# Minibinder mutations against a nuclear transport factor 2 family protein

The target was a nuclear transport factor 2 family protein from Gammaproteobacteria.

Target sequence: MMKPTNWPRFSTLSPESSAIATAQAFIDAFNSQDHERLARTLNYPHTRLALGHFRTFDSAQESVAASTSAEPRLADEDWHHSVIAEIESVHVGADKVHLAMTVERCHENGMVYNTFDTLWIATFDQNHWGIKFRSSFLR

Starting binder sequence: QPPPKTKKQLLELLFTMEQLNWLERRAERRGGESGVRNIRLMKRMFASPKDGADADVAADADADAAAI

Modelled complex:
Amino acid sequence: MMKPTNWPRFSTLSPESSAIATAQAFIDAFNSQDHERLARTLNYPHTRLALGHFRTFDSAQESVAASTSAEPRLADEDWHHSVIAEIESVHVGADKVHLAMTVERCHENGMVYNTFDTLWIATFDQNHWGIKFRSSFLR
Amino acid sequence: QPPPKTKKQLLELLFTMEQLNWLERRAERRGGESGVRNIRLMKRMFASPKDGADADVAADADADAAAI
């Protein structure tokens, strides 16, 4: 018996599929508040544009610190989870994908209380797909 | 390859002006006022002949972390 398993190989995923999987992994980690897992979905330096300001995270440690500091604000909103409502790959290259997304923030009862339009750019750096850039804005 | 040193250089690494124009039109069709403003900000920085003063990243960290 030579072939015991049909494991999908990571190298067979398209750039588009890899970028979408990376965005979903980000949201899953965010929803679990697993900040170290969240940091592993990024590529560094990671840059975010929000509220007219650019912020660059040079390391996973900086990302973890930022995510940790955001917990009280999310609690003040009664945030429970986020959902990707729409996702579209609007540019697909071999090692860079632009994802236009709609993300909904939900309370525990499932009520959507904020909706964000986002542009995320996933890149393939050092054998790793990660989110390199995020621009998010409240709808 | 050296990393970008300015926001303009970062945007040039990530975008073309054609892509930014397309993204702006997409945001306009969707009616997202904040989205249009973000794309236009990036276009202004991209087109600027001068790398403007880059603001310190320490400002408003909580707002940045709360946005997805």
């Amino acid at each position: 018996m030579m072939k015991p398993t049909n494991w999908p190989r990571f190298s067979t995923l398209s750039p588009e599929s890899s970028a979408i999987a990376t965005a979903q992994a980000f949201i899953d980690a965010f929803n679990s508040q697993d900040h170290e897992r969240l940091a592993r979905t990024l590529n560094y330096p990671h840059t975010r544009l929000a509220l007219g300001h650019f912020r660059t995270f040079d390391s996973a440690q900086e990302s973890v610190a930022a995510s940790t500091s955001a917990e009280p604000r999310l609690a003040d909103e009664d945030w429970h989870h986020s959902v990707i409502a729409e996702i579209e790959s609007v540019h697909v290259g071999a090692d860079k994908v632009h994802l236009a997304m709609t993300v909904e923030r939900c309370h525990e009862n499932g009520m959507v209380y904020n909706t964000f339009d986002t542009l995320w750019i996933a890149t393939f750096d050092q054998n790793h797909w990660g989110i390199k850039f995020r621009s998010s804005f409240l709808r | 390859q050296p990393p970008p040193k300015t926001k303009k250089q970062l945007l040039e690494l990530l975008f073309t002006m054609e892509q930014l124009n397309w993204l702006e039109r997409r945001a306009e069709r969707r009616g997202g006022e904040s989205g249009v403003r973000n794309i236009r900000l990036m276009k202004r920085m991209f087109a600027s002949p001068k790398d403007g003063a880059d603001a310190d990243v320490a400002a408003d960290a909580d707002a940045d972390a709360a946005a997805i």

All structures and binding changes described here were predicted by computation, and none was observed in an experiment.

## Trial 1: I68K

I68K, at the binder's C-terminus, was expected to reduce affinity relative to the starting design, which remained the parent. Isoleucine had rested against target F30, V103 and W120, with a backbone hydrogen bond to target S136. Lysine kept only the F30 contact, probably because its charge suited this nonpolar patch poorly.

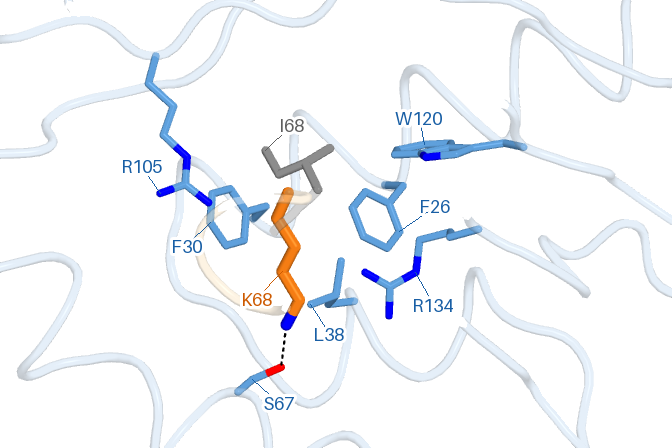
I68K near target F26, F30 and W120, with the old side chain in gray, the new one in orange and target residues in blue. Dashes in these pictures mark polar contacts in a single prediction; the text goes by what most predictions agree on, which may be fewer bonds.

## Trial 2: R26I

A large loss of affinity was predicted for R26I, in helix 2. The parent's arginine formed a salt bridge with target E88, which isoleucine could not replace, and the mutant could not be placed reliably on the target. The charge pair therefore appeared to be an important anchor.

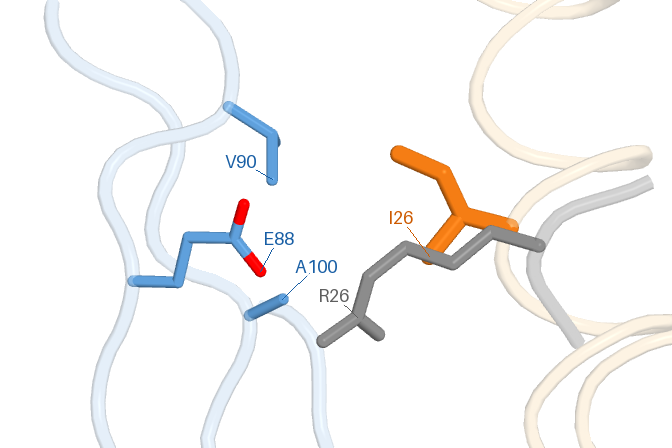
R26I with target E88, V90 and A100.

## Trial 3: L23M

Also in helix 2, L23M was expected to reduce affinity. Both side chains touched target L119, so the local contacts did not explain the result. Farther away, binder I68 lost its contact with target V103 and its backbone hydrogen bond to target S136.

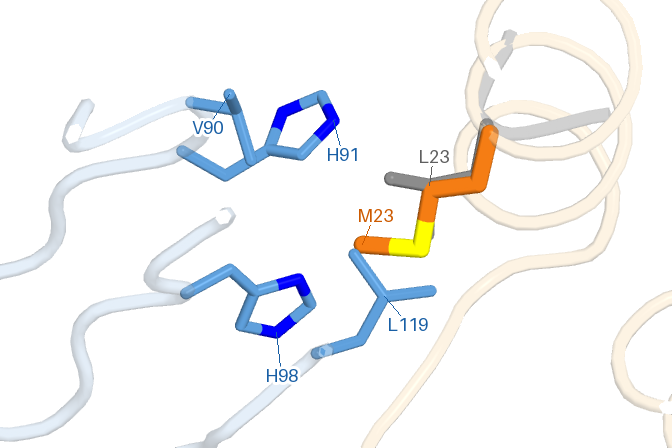
L23M beside target V90, H98 and L119.

## Trial 4: L14Y

The helix 1 mutation L14Y was expected to reduce affinity sharply. Leucine had lain against target I121 and F133 while its backbone hydrogen-bonded to target K96 and H98. Tyrosine kept the packing and reached target K132, but lost the K96 bond.

Some packing was gained elsewhere, yet the hydrogen bonds from binder L13, Q19 and R30 to target K96, H91 and T102, respectively, disappeared. The larger ring may have pushed these polar partners out of alignment.

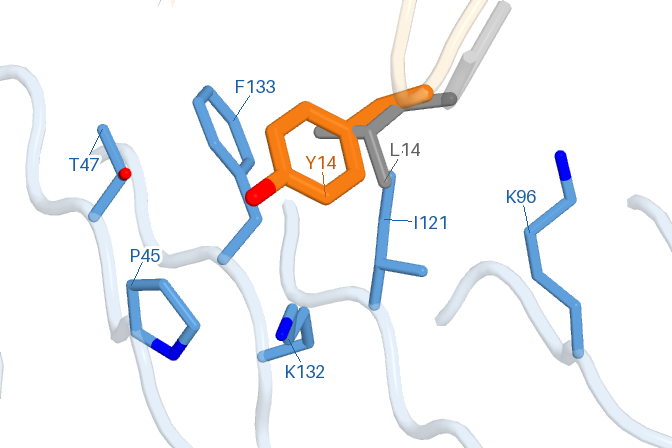
L14Y among target K96, I121, K132 and F133.

## Trial 5: L13V

Predicted affinity fell with L13V, in helix 1. The backbone hydrogen bond to target K96 survived, but the binder shifted, and its I68 lost hold of target V103 and S136. Valine's weaker preference for helices might have altered how this segment sat.

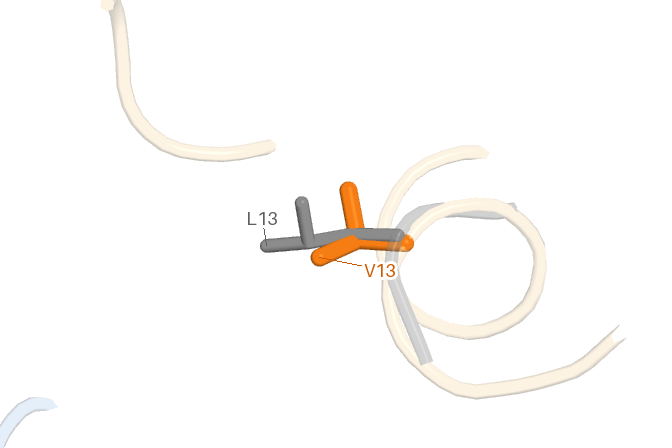
L13V, with no target residue near enough to be drawn.

## Trial 6: N38Q

Lengthening a helix 3 side chain through N38Q was expected to reduce affinity. Glutamine preserved the hydrogen bond to target S135 but leaned on target F137 in place of L49, while binder D62 gained packing against target R73. The shorter amide possibly fitted better beside L49.

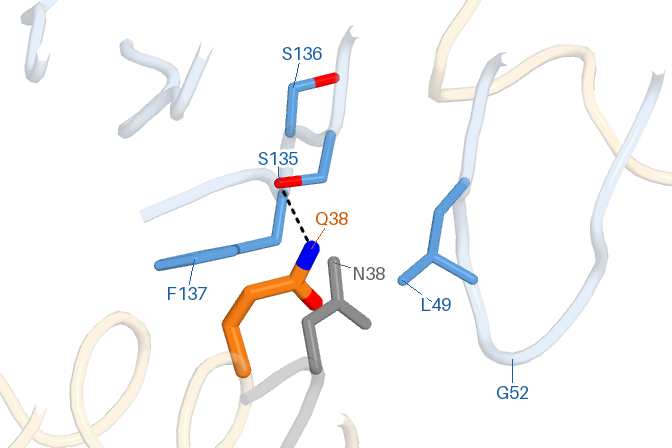
N38Q with target L49, S135 and F137.

## Trial 7: K7I

K7I, in helix 1, was expected to enhance affinity, and this variant became the parent. Both residues lay against target F54, but a compact, uncharged side chain was plausibly the better partner for that ring.

Binder P3 and Q19 also gained contacts with target P45 and H98, respectively. Binder N38 formed a hydrogen bond to target S136 as binder I68 lost its own, and binder R30 no longer sat near the like charge of target R139.

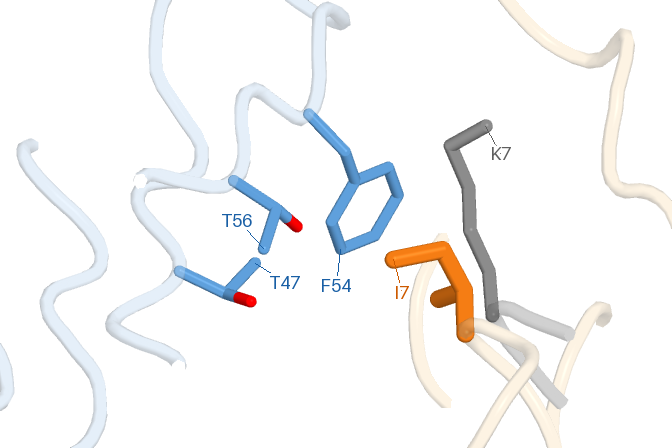
K7I beside target T47, F54 and T56.

## Trial 8: L14Y and A61D

Together, L14Y and A61D were expected to reduce affinity greatly relative to the K7I parent. Tyrosine touched target K96, I121, T123 and K132, but gave up target F133 and both of leucine's backbone hydrogen bonds. In the binder's tail, A61 had only grazed target R48, and aspartate found no lasting partner. Given its effect alone in trial 4, L14Y was the likelier cause.

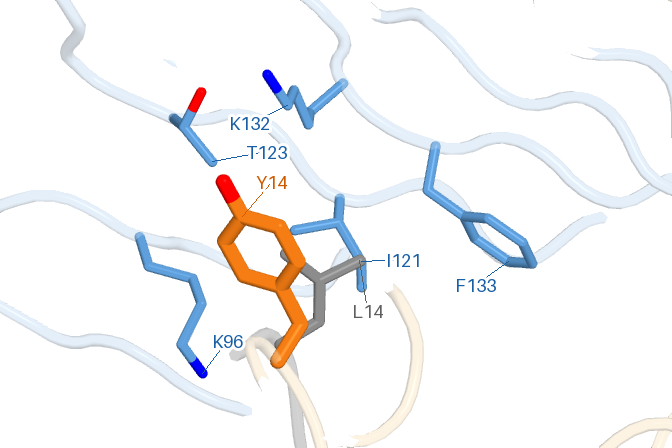
L14Y with target K96, I121, T123 and K132.

## Trial 9: L10K and D56E

Lower affinity was predicted for the pair L10K and D56E. In helix 1, lysine traded leucine's packing against target T47 for contact and a hydrogen bond with target T56. In the tail, where aspartate had had no stable partner, glutamate reached target F54 and hydrogen-bonded to T56.

The binder shifted, however, losing the contact between its Q19 and target H98 and the bond between its N38 and target S135. The new polar contacts apparently did not repay these losses, though neither mutation could be blamed alone.

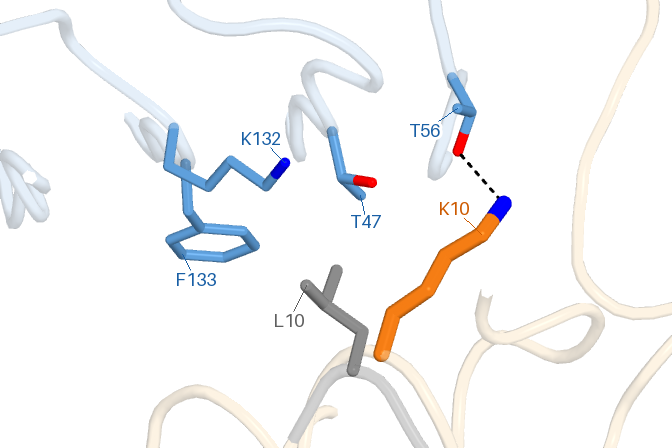
L10K near target T47, T56, K132 and F133.

## Trial 10: I68Y

I68Y was expected to leave affinity about the same and was not carried forward. In this parent, isoleucine touched target F26. Tyrosine spread across target I27, F30, V103 and F116 and formed hydrogen bonds with target S82, R105 and S136. Meanwhile, binder R30 lost its bond to target T102, and binder N38 left target F137. Gains at the terminus may have been offset along the helices.

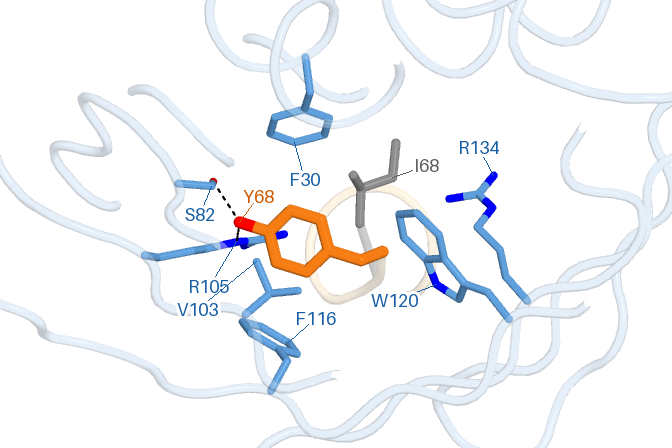
I68Y among target F30, S82, V103, R105 and F116.

## Trial 11: A65L

Little change in affinity was predicted for the tail mutation A65L, so the parent was kept. Alanine had only brushed target R48 and A70, and leucine made no persistent contact. The added nonpolar surface seemed to find nothing to bury itself against.

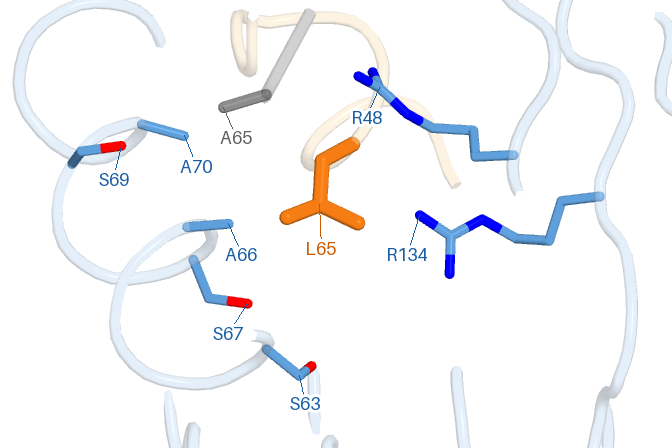
A65L near target R48, A70 and R134.

## Trial 12: F15S and G35V

Combining F15S with G35V was expected to reduce affinity severely, and no dependable bound arrangement emerged. Binder F15, in the loop after helix 1, had covered target H98, L119, I121 and F133, a surface too broad for a small polar serine. Binder G35, in helix 3, had lightly touched target F137, where valine might have been crowded. Either mutation, or both, could have been responsible.

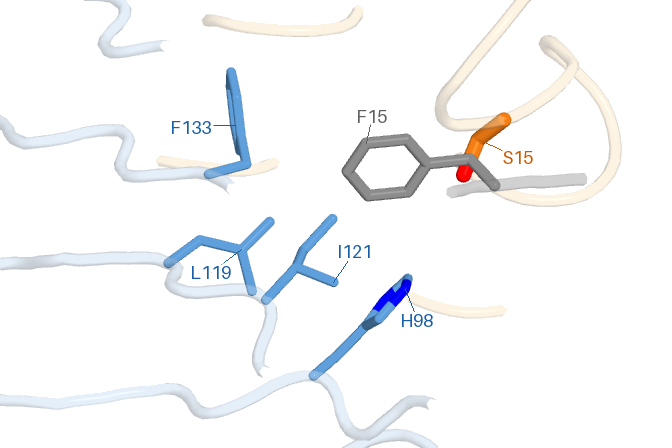
F15S with target H98, L119, I121 and F133.

## Trial 13: W22I and L23W

The neighboring helix 2 mutations W22I and L23W were expected to enhance affinity, and both joined K7I in the parent. At position 22, isoleucine retained little of tryptophan's contact with target V90. At position 23, where leucine had met only target L119, tryptophan spanned target V90, H98, L99, A100 and L119 and hydrogen-bonded to H98. Binder R26 also gained contact with target A100, although binder F15 lost target F133.

A broad ring with a hydrogen-bond donor plausibly suited this mostly nonpolar stretch of sheet. Neither mutation was tried alone, so the credit belonged to the pair.

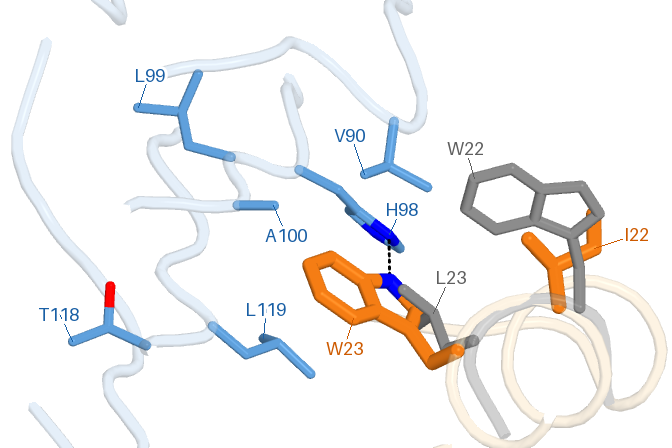
W22I and L23W beside target V90, H98, A100 and L119.

## Trial 14: I7W and G35N

Against the new parent, I7W with G35N was expected to reduce affinity substantially. Binder I7 had rested on target F54, and binder G35 had skimmed target F137. With both enlarged, the binder's placement became uncertain. Crowding at either site was possible, but there were no reliable contacts to confirm it.

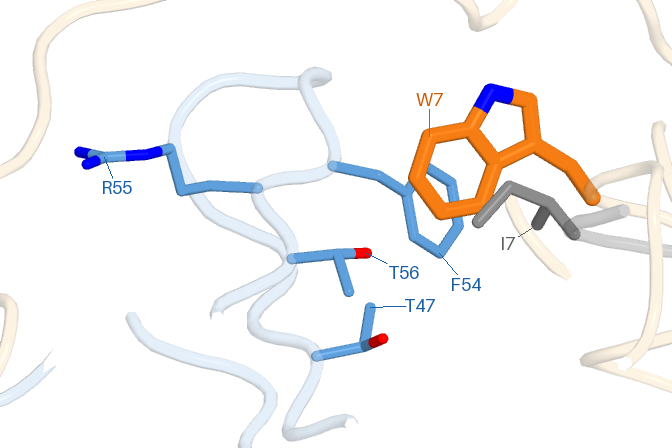
I7W near target T47, F54, R55 and T56.

## Trial 15: N38L and A63F

Predicted affinity dropped steeply with N38L and A63F. Binder N38 had sat against target L49 and F137, while binder A63, in the tail, had scarcely reached target L51. Although both replacements offered more nonpolar surface to nonpolar neighbors, no convincing complex resulted, and their effects could not be separated.

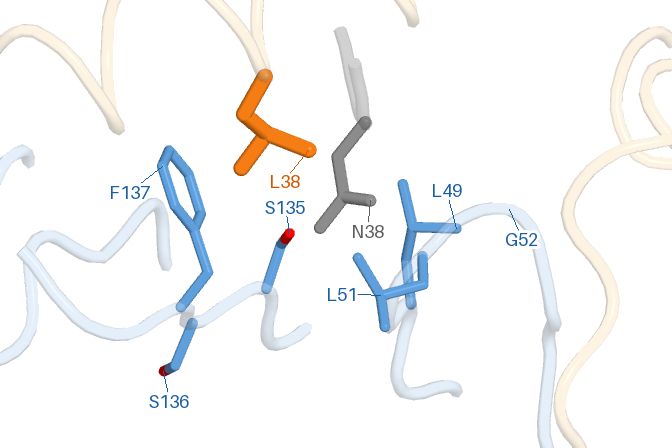
N38L with target L49, S135, S136 and F137.

## Trial 16: I7L and L10V

The helix 1 mutations I7L and L10V were expected to reduce affinity strongly. Leucine at position 7 still met target F54, but the shorter valine at position 10 nearly lost target T47. This suggested that exact shape and reach mattered here, although such modest contact changes did not fully explain the size of the effect.

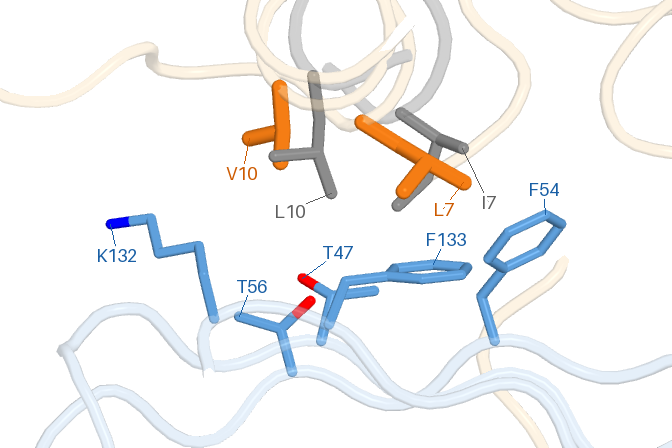
I7L and L10V beside target T47, F54 and T56.

## Trial 17: I7F

On its own, I7F was expected to reduce affinity by a wide margin. Isoleucine had fitted against target F54, whereas phenylalanine left the binder without a trustworthy placement. The site probably had little tolerance for an aromatic ring, a reading consistent with trial 14.

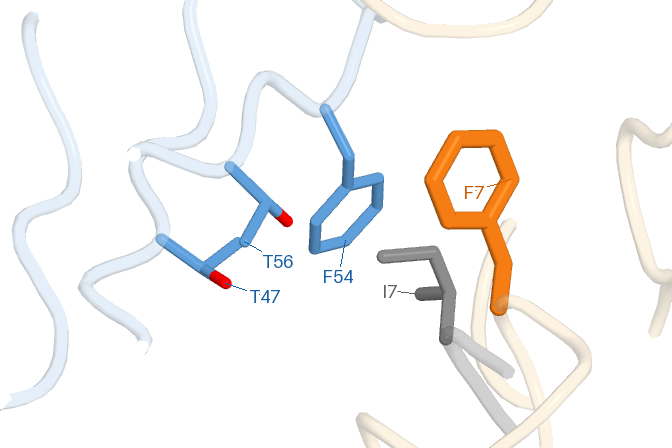
I7F with target T47, F54 and T56.

## The final design: K7I, W22I and L23W

The best variant came from trial 13. It had a confidently modelled interface and was expected to have much higher affinity than the starting design.

Final binder sequence: QPPPKTIKQLLELLFTMEQLNIWERRAERRGGESGVRNIRLMKRMFASPKDGADADVAADADADAAAI

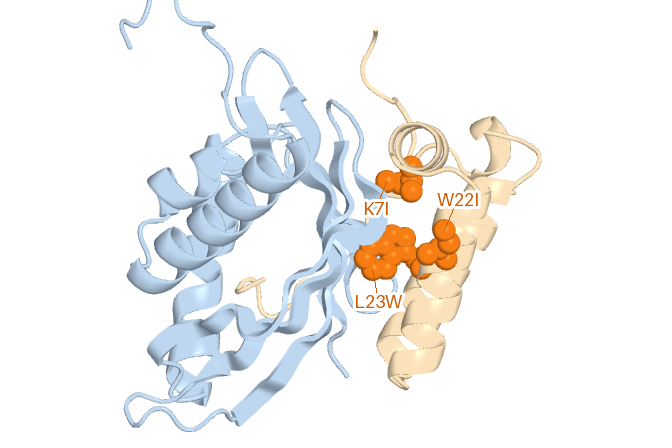
The final complex, with the target in pale blue, the binder in pale orange and the side chains changed by K7I, W22I and L23W as orange spheres.

## What this target wanted from a binder

The predictions favored closely fitted nonpolar side chains along the target's sheet. Binder I7 met target F54, binder L10 met target T47, and binder L14 and F15 together covered target L119, I121 and F133. In helix 2, they favored tryptophan at position 23, lying across target V90, H98 and A100, paired with the smaller isoleucine at 22.

Among polar residues, they favored keeping binder R26 opposite target E88, and the short amide of binder N38 beside target L49 and F137. Binder R30 formed salt bridges with target E86 and D117, though it was never varied. At binder position 68, isoleucine and tyrosine fared about equally.

The predictions argued against lysine at binder position 68, phenylalanine at 7, valine at 13, tyrosine at 14, methionine at 23 and glutamine at 38. Replacing binder L10 or F15 also looked risky, although that evidence came only from paired mutations. Extra contacts brought no predicted gain by themselves, and side-chain shape appeared to matter as much as hydrophobicity.